The binder covers a largely helical surface of RNA polymerase sigma factor SigS from Eubacteriales, where hydrophobic patches lie among lysine and arginine side chains. The binder is a 66-residue minibinder with three helices. All structures and binding effects described here are computed, and experiments might show something different.

Target sequence: MPINNNEYSDEYYVDLVRKGDETACEYLLDKYKPTVRVVTRSFYLVGAEGDDIVQEGMIGLYKAICSYSSDKNVPFAAYAKLCIRSQIITAIKNASRMKHKPLNEYVSIEDQGLLSMEVGGPEEQFITEESYEILSNRINDILSKFEISVLQLYLGGKTYREISELLDKDIKAIDNALQRIKSKLRKWKE

Starting binder sequence: QSNSFGTKEGLSALFDILFAEFFLPYLEENGGDDDLSPEEIFQKVLERMREMLSPEEFAVFLQYYQ

Computed backbone of the complex, before any changes:
């Protein structure tokens, strides 16, 4: 039973999977399923189309488990998220071409250096509490408290009905909030 | 009190949403027909995000991208 608060790292479990430990694989899949859900719902929220994007994200996660090496410069968590996102990007791109053969020409996530190339900036070392406050204040300025609650539950995988019950609002109010969230978040990039 | 988006998980989720908001216009502009790898596409979208976010905002999002 993989539900425990053990102190072993994700990298330890990756090694166990390499040795054929199916329980370690199930543990990692369960641990990162919320990450896959957030990424897929983030794309759906903004209007992406495509069936089974969640399943594609889980495939990306599995590929990360199988391809991760302790020789990499990055933690497994960062590598897994890259693989999840890359698989989902590919799936959405292929859905745009759904009239063509959906040949997933294998893009090796095992290409070394991908994460180090993307995150080579040193500024992460100087992030302060003031930076967190700036971002938090901006999201609070953009979204209402109600919209923030709806967004969190939606990204967490709740259905409209579940959100409606949890927040004691009708389903139409939830749908309207998600539409407002979409519109408001577009203003951030402007 | 801090909202949920003042936590590590909340900021990571916000990054995913913002990434998707920049990714879909990129895909529509290019029709999905270019031969760019997923990593190359990701980098181009990050470059657009860097241009539109303040340096402080972008640095925080990169931290929680990991």
């Amino acid at each position: 039973m993989p539900i425990n608060n053990n102190e072993y790292s994700d990298e330890y479990y990756v090694d166990l999977v390499r040795k054929g430990d199916e329980t370690a694989c199930e543990y990692l899949l369960d641990k990162y399923k919320p990450t896959v859900r957030v990424v897929t719902r983030s794309f759906y929220l903004v209007g992406a189309e495509g069936d089974d994007i969640v399943q594609e994200g889980m495939i990306g996660l599995y590929k990360a488990i199988c391809s991760y090496s302790s020789d990499k410069n990055v933690p497994f968590a960062a590598y897994a998220k890259l693989c999840i996102r890359s698989q989902i990007i590919t799936a959405i791109k292929n859905a745009s071409r759904m009239k063509h053969k959906p040949l997933n020409e294998y893009v090796s996530i095992e290409d070394q250096g991908l994460l180090s190339m993307e995150v080579g900036g040193p500024e992460e070392q100087f992030i302060t509490e003031e930076s967190y406050e700036i971002l938090s204040n901006r999201i609070n300025d953009i979204l209402s408290k109600f919209e923030i609650s709806v967004l969190q539950l939606y990204l967490g995988g709740k259905t409209y009905r579940e959100i409606s019950e949890l927040l004691d609002k009708d389903i139409k109010a939830i749908d309207n909030a998600l539409q407002r969230i979409k519109s408001k978040l577009r203003k951030w990039k402007e | 009190q801090s909202n949920s988006f003042g936590t590590k998980e909340g900021l990571s989720a916000l990054f995913d949403i913002l990434f998707a908001e920049f990714f879909l216009p990129y895909l529509e502009e290019n029709g999905g027909d270019d031969d760019l790898s997923p990593e190359e596409i990701f980098q181009k979208v990050l470059e657009r995000m860097r241009e539109m976010l303040s340096p402080e905002e972008f640095a925080v999002f990169l931290q929680y991208y990991q």

## Design 1: F5Y/L18K/M52A

In the starting binder, loop residue F5 contacts target I139, I148, L151 and Q152, while L18 (helix 1) meets target W188 and M52 (helix 2) meets target K189. Together, the mutations are predicted to destabilize the complex. No reliable binding geometry emerges, so the cause is uncertain, although a lysine may be poorly tolerated in the nonpolar contact with W188.

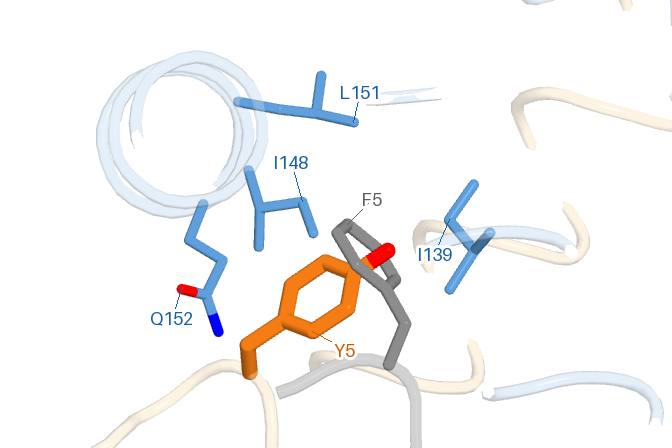
F5Y overlaid on the starting pose, with the old side chain gray, the new one orange and target I139, I148, L151 and Q152 blue. These views use one predicted model apiece and draw its polar contacts as dashes; the text follows the consensus of the predictions, so the two can differ.

## Design 2: D16F/E57W/Y65Q

Binder D16 (helix 1) forms salt bridges with target K81 and R85, E57 (helix 3) pairs with target R138, and loop residue Y65 hydrogen-bonds to target R85. The modelled interface deteriorates relative to the start. The variant cannot be placed with confidence. Lost charge pairing is a plausible cause, but no single mutation can be blamed.

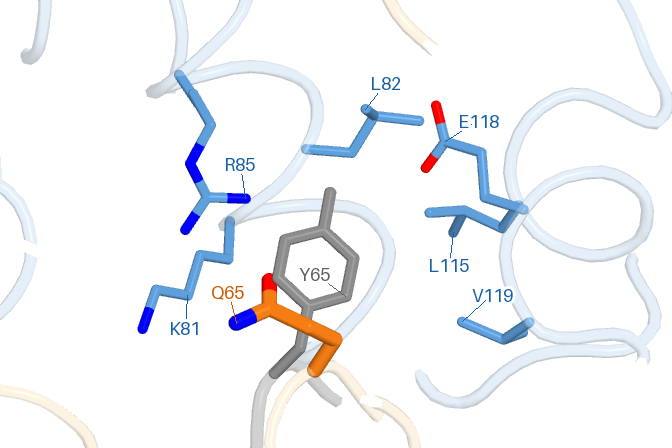
Y65Q overlaid on the starting pose, near target K81, L82 and R85.

## Design 3: Q66F

The binder's last residue, Q66, only grazes target A77, A78 and V119. The predicted effect of phenylalanine is neutral, and the start is retained. The binder shifts, but F66 remains at the fringe of the interface, probably burying too little surface to matter.

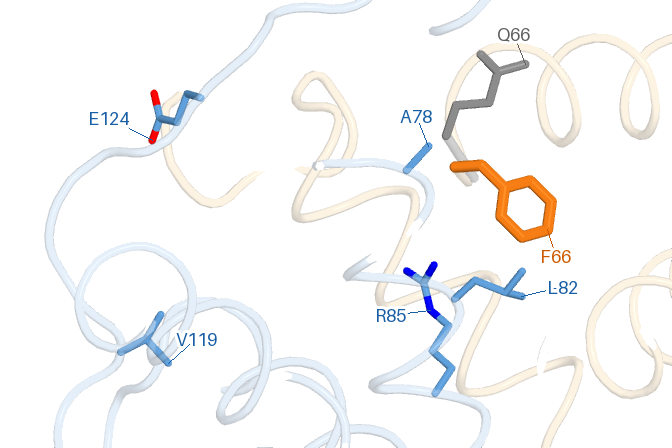
Q66F near target A78, L82, R85 and V119.

## Design 4: S4W

S4, in the binder's N-terminal loop, touches and hydrogen-bonds to target Q152. Tryptophan is predicted to stabilize the complex greatly, and S4W is carried forward. W4 gives up the hydrogen bond but lies against target I148, L151 and Q152, while neighbouring binder F5 trades L151 and Q152 for target L143. Covering this mostly nonpolar patch with a broad ring likely outweighs the lost polar bond.

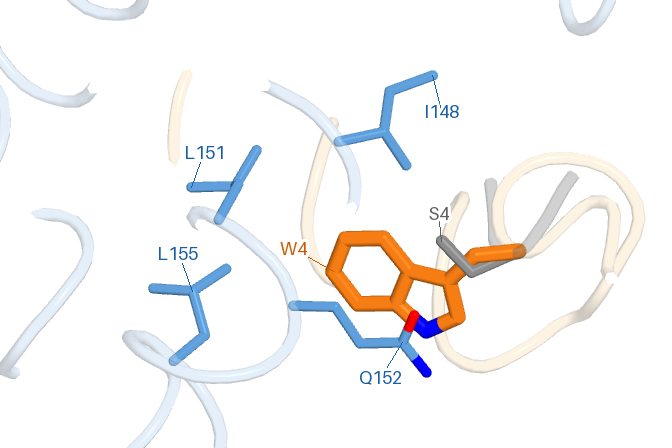
S4W with target I148, L151, Q152 and L155.

## Design 5: W4L/E57F/L62W

Binder W4 covers target I148, L151 and Q152, E57 contacts target L135 and R138, and L62 (helix 3) has no stable partner. The variant is expected to be a much weaker binder than the best design so far. L4 no longer reaches I148, and F57 gains target W188 but loses the R138 salt bridge. W62 adds contacts with target V119 and G121. The losses may outweigh these gains, though the three effects cannot be separated.

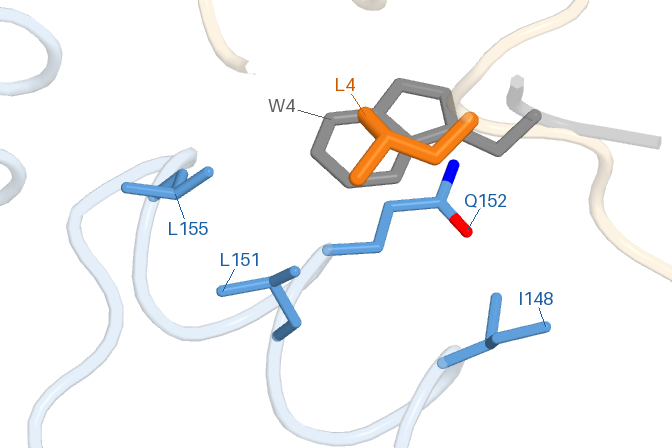
W4L with target I148, L151, Q152 and L155.

## Design 6: L24M

L24, in binder helix 1, rests against target V46, G47 and A48. Methionine leaves predicted stability essentially unchanged and is not kept. M24 touches only A48, suggesting that the other contacts contribute little.

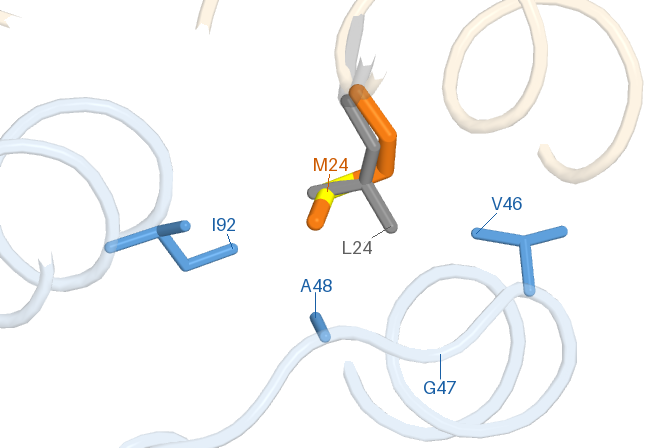
L24M with target V46, G47, A48 and I92.

## Design 7: L11P

Binder L11, in helix 1, sits against target Y132 and L135. The predicted effect of proline is negative. P11 keeps both partners, but binder N3 loses its hydrogen bonds to target S136 and N140, and binder F5 leaves target L143. Proline constrains the backbone and lacks an amide hydrogen, so it may distort the helix and displace the preceding loop.

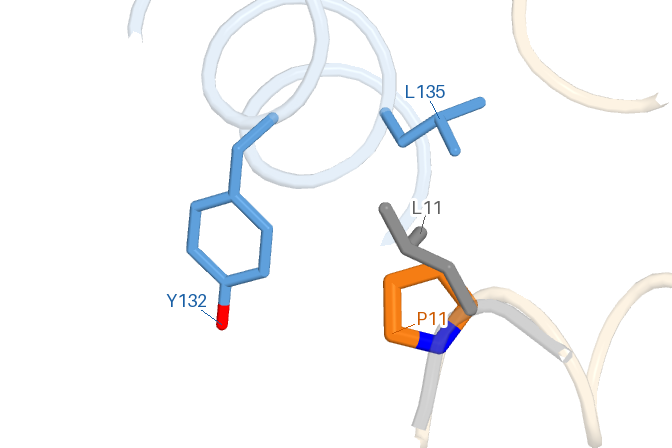
L11P with target Y132 and L135.

## Design 8: A59M

A59, in binder helix 3, touches target I127. The variant is expected to bind about as well as the best design so far, and alanine stays. M59 finds no lasting contact, so its extra length probably goes unused.

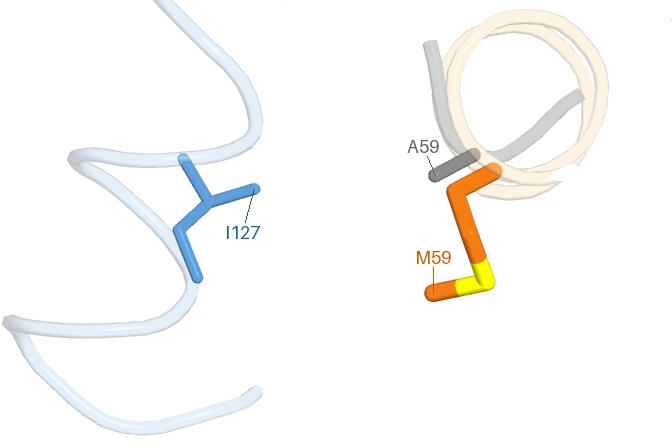
A59M beside target I127.

## Design 9: E39D

Binder E39, in helix 2, hydrogen-bonds to target S86. Shortening it has a neutral predicted effect, and the mutation is dropped. D39 contacts target L114 instead, which suggests that the hydrogen bond is dispensable.

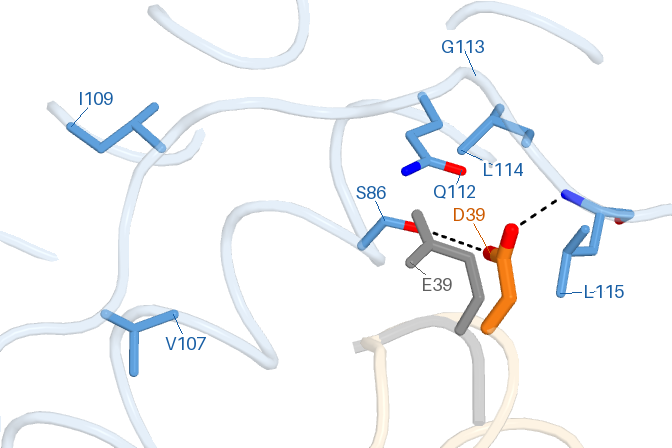
E39D near target S86, G113 and L114.

## Design 10: D16Q/L18F/E39D

Binder D16 pairs with target K81 and R85, L18 touches target W188, and E39 bonds to target S86. The modelled interface neither improves nor deteriorates, and none of the mutations is kept. Q16 exchanges its salt bridges for contact with target V39 and S42, and F18 spans target L185 and W188. D39 meets target G113 but approaches the like charge of target E118. Added packing may offset the poorer electrostatics.

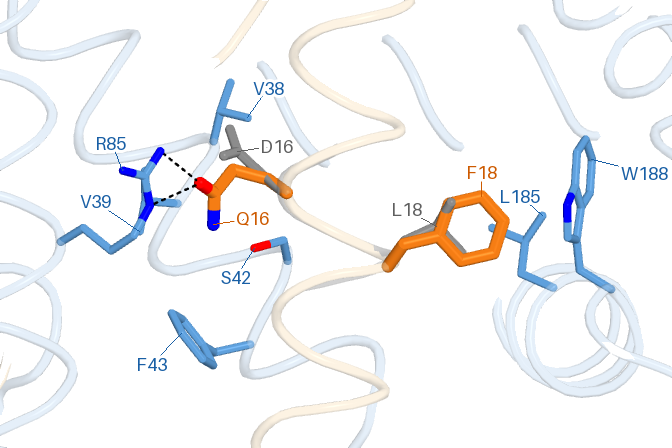
D16Q/L18F near target V39, S42, R85, L185 and W188.

## Design 11: A20L

A20, in binder helix 1, lies against target F43 and V46. Leucine is predicted to destabilize the complex severely. L20 also reaches target S42, but the binder shifts, separating its F19 from target F43 and its N3 from target N140. The site appears too tight for leucine, whose bulk may push the helix out of place.

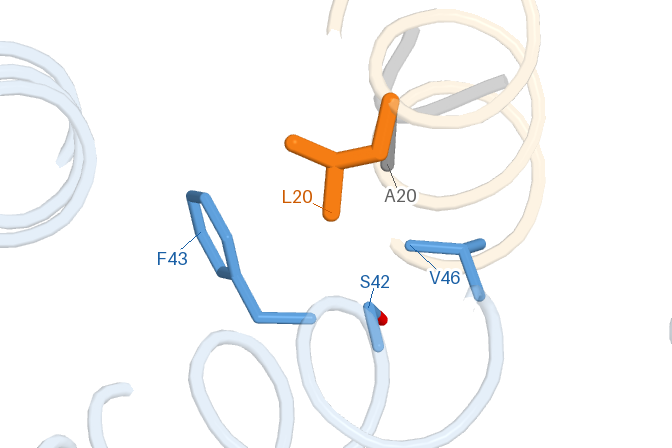
A20L with target S42, F43 and V46.

## Design 12: P25E

Binder P25, in helix 1, makes only marginal contact with target K189. With glutamate the modelled interface improves, and P25E joins S4W in the best design so far. E25 forms a salt bridge with K189, and binder E21 gains one with the same lysine. Charge complementarity is the likely reason, perhaps helped by removing a proline from the helix.

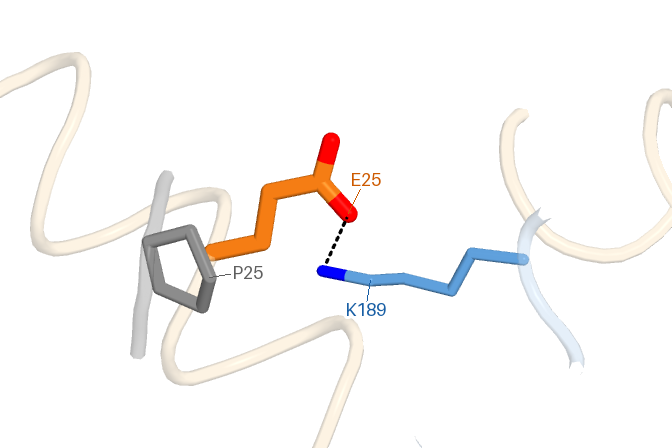
P25E beside target K189.

## Design 13: A59L

Binder A59 still contacts target I127. The predicted effect of leucine is neutral, so alanine remains. L59 touches the same residue and gains no other; as with methionine, added bulk seems to offer nothing here.

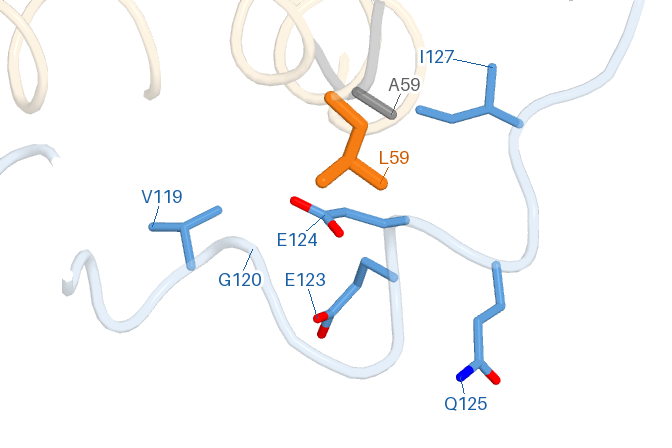
A59L near target E124, Q125 and I127.

## Design 14: L62M

L62, in binder helix 3, has no persistent contact with the target. Methionine is predicted neither to stabilize nor to destabilize the complex and is not adopted. M62 also lacks a partner, which probably explains the indifference.

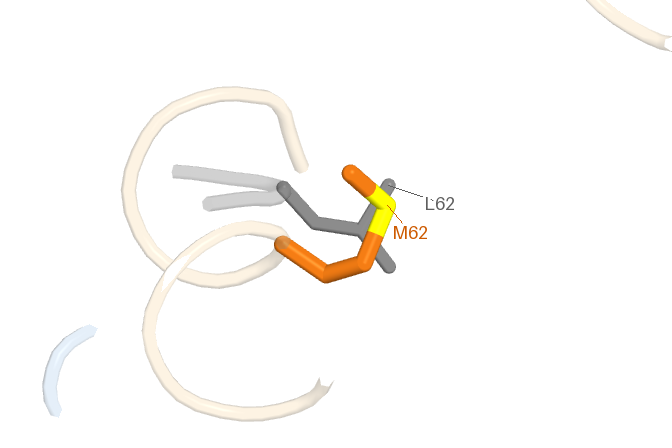
L62M, with no target residue close enough to be drawn.

## Design 15: L24M/F61L/Y64F

Binder L24 contacts target V46, G47 and A48; in helix 3, F61 meets target L135 and Y64 brushes target Y132. The variant is expected to be a stronger binder than the best design so far, and all three mutations are kept. M24 retains only A48, L61 keeps L135, and F64 lightly touches target K81 and R85.

These local contacts do not explain the gain. It may reflect subtle repacking, as binder I17, A20 and F42 pick up target L155, S42 and L114, respectively. L24M alone is neutral in an earlier background, which points tentatively to the helix 3 mutations or to the combination.

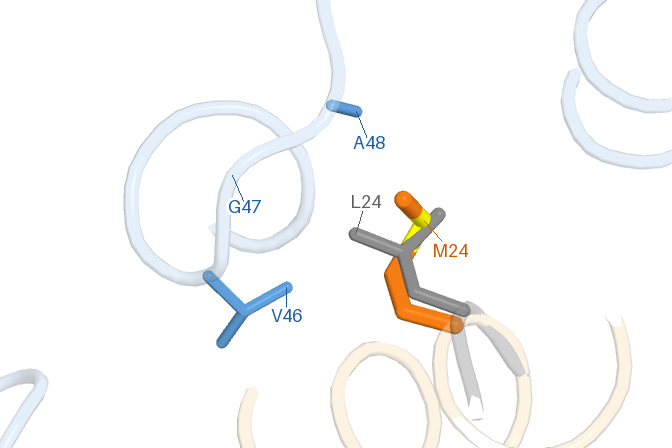
L24M with target V46, G47 and A48.

## The best design and what the target favors

The best design overall is S4W/L24M/P25E/F61L/Y64F. It has a confidently modelled interface and is expected to be a much stronger binder than the start.

Final binder sequence: QSNWFGTKEGLSALFDILFAEFFMEYLEENGGDDDLSPEEIFQKVLERMREMLSPEEFAVLLQFYQ

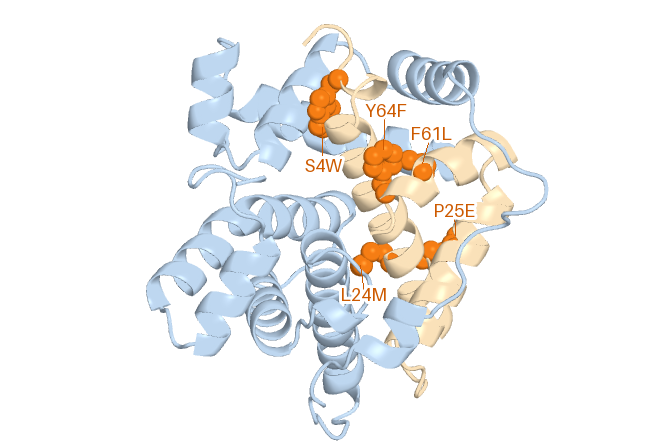
The final complex, with the target pale blue, the binder pale orange and the side chains that differ from the start as orange spheres.

The predictions favor a large aromatic residue at binder position 4, where tryptophan covers target I148, L151 and Q152. Hydrophobic residues carry much of the remaining interface: binder F5, L11 and L14 cover the region around target L135 and I139, I17 meets target L45, L151, L155 and L185, and F23 meets target F43, I89 and I92.

Acidic side chains suit the target's basic residues, most clearly binder E25, which joins E21 at target K189. Binder D16 and E57 also form salt bridges, but neither is tested alone, and D16 is replaceable in one combination. Binder positions 24, 39, 59, 62 and 66 tolerate the single mutations tried without benefiting.

The predictions favor keeping binder position 20 small and avoiding proline at helical positions 11 and 25. Less directly, they argue against shrinking W4, placing a charge at position 18 or replacing the salt-bridging acids with bulky aromatics.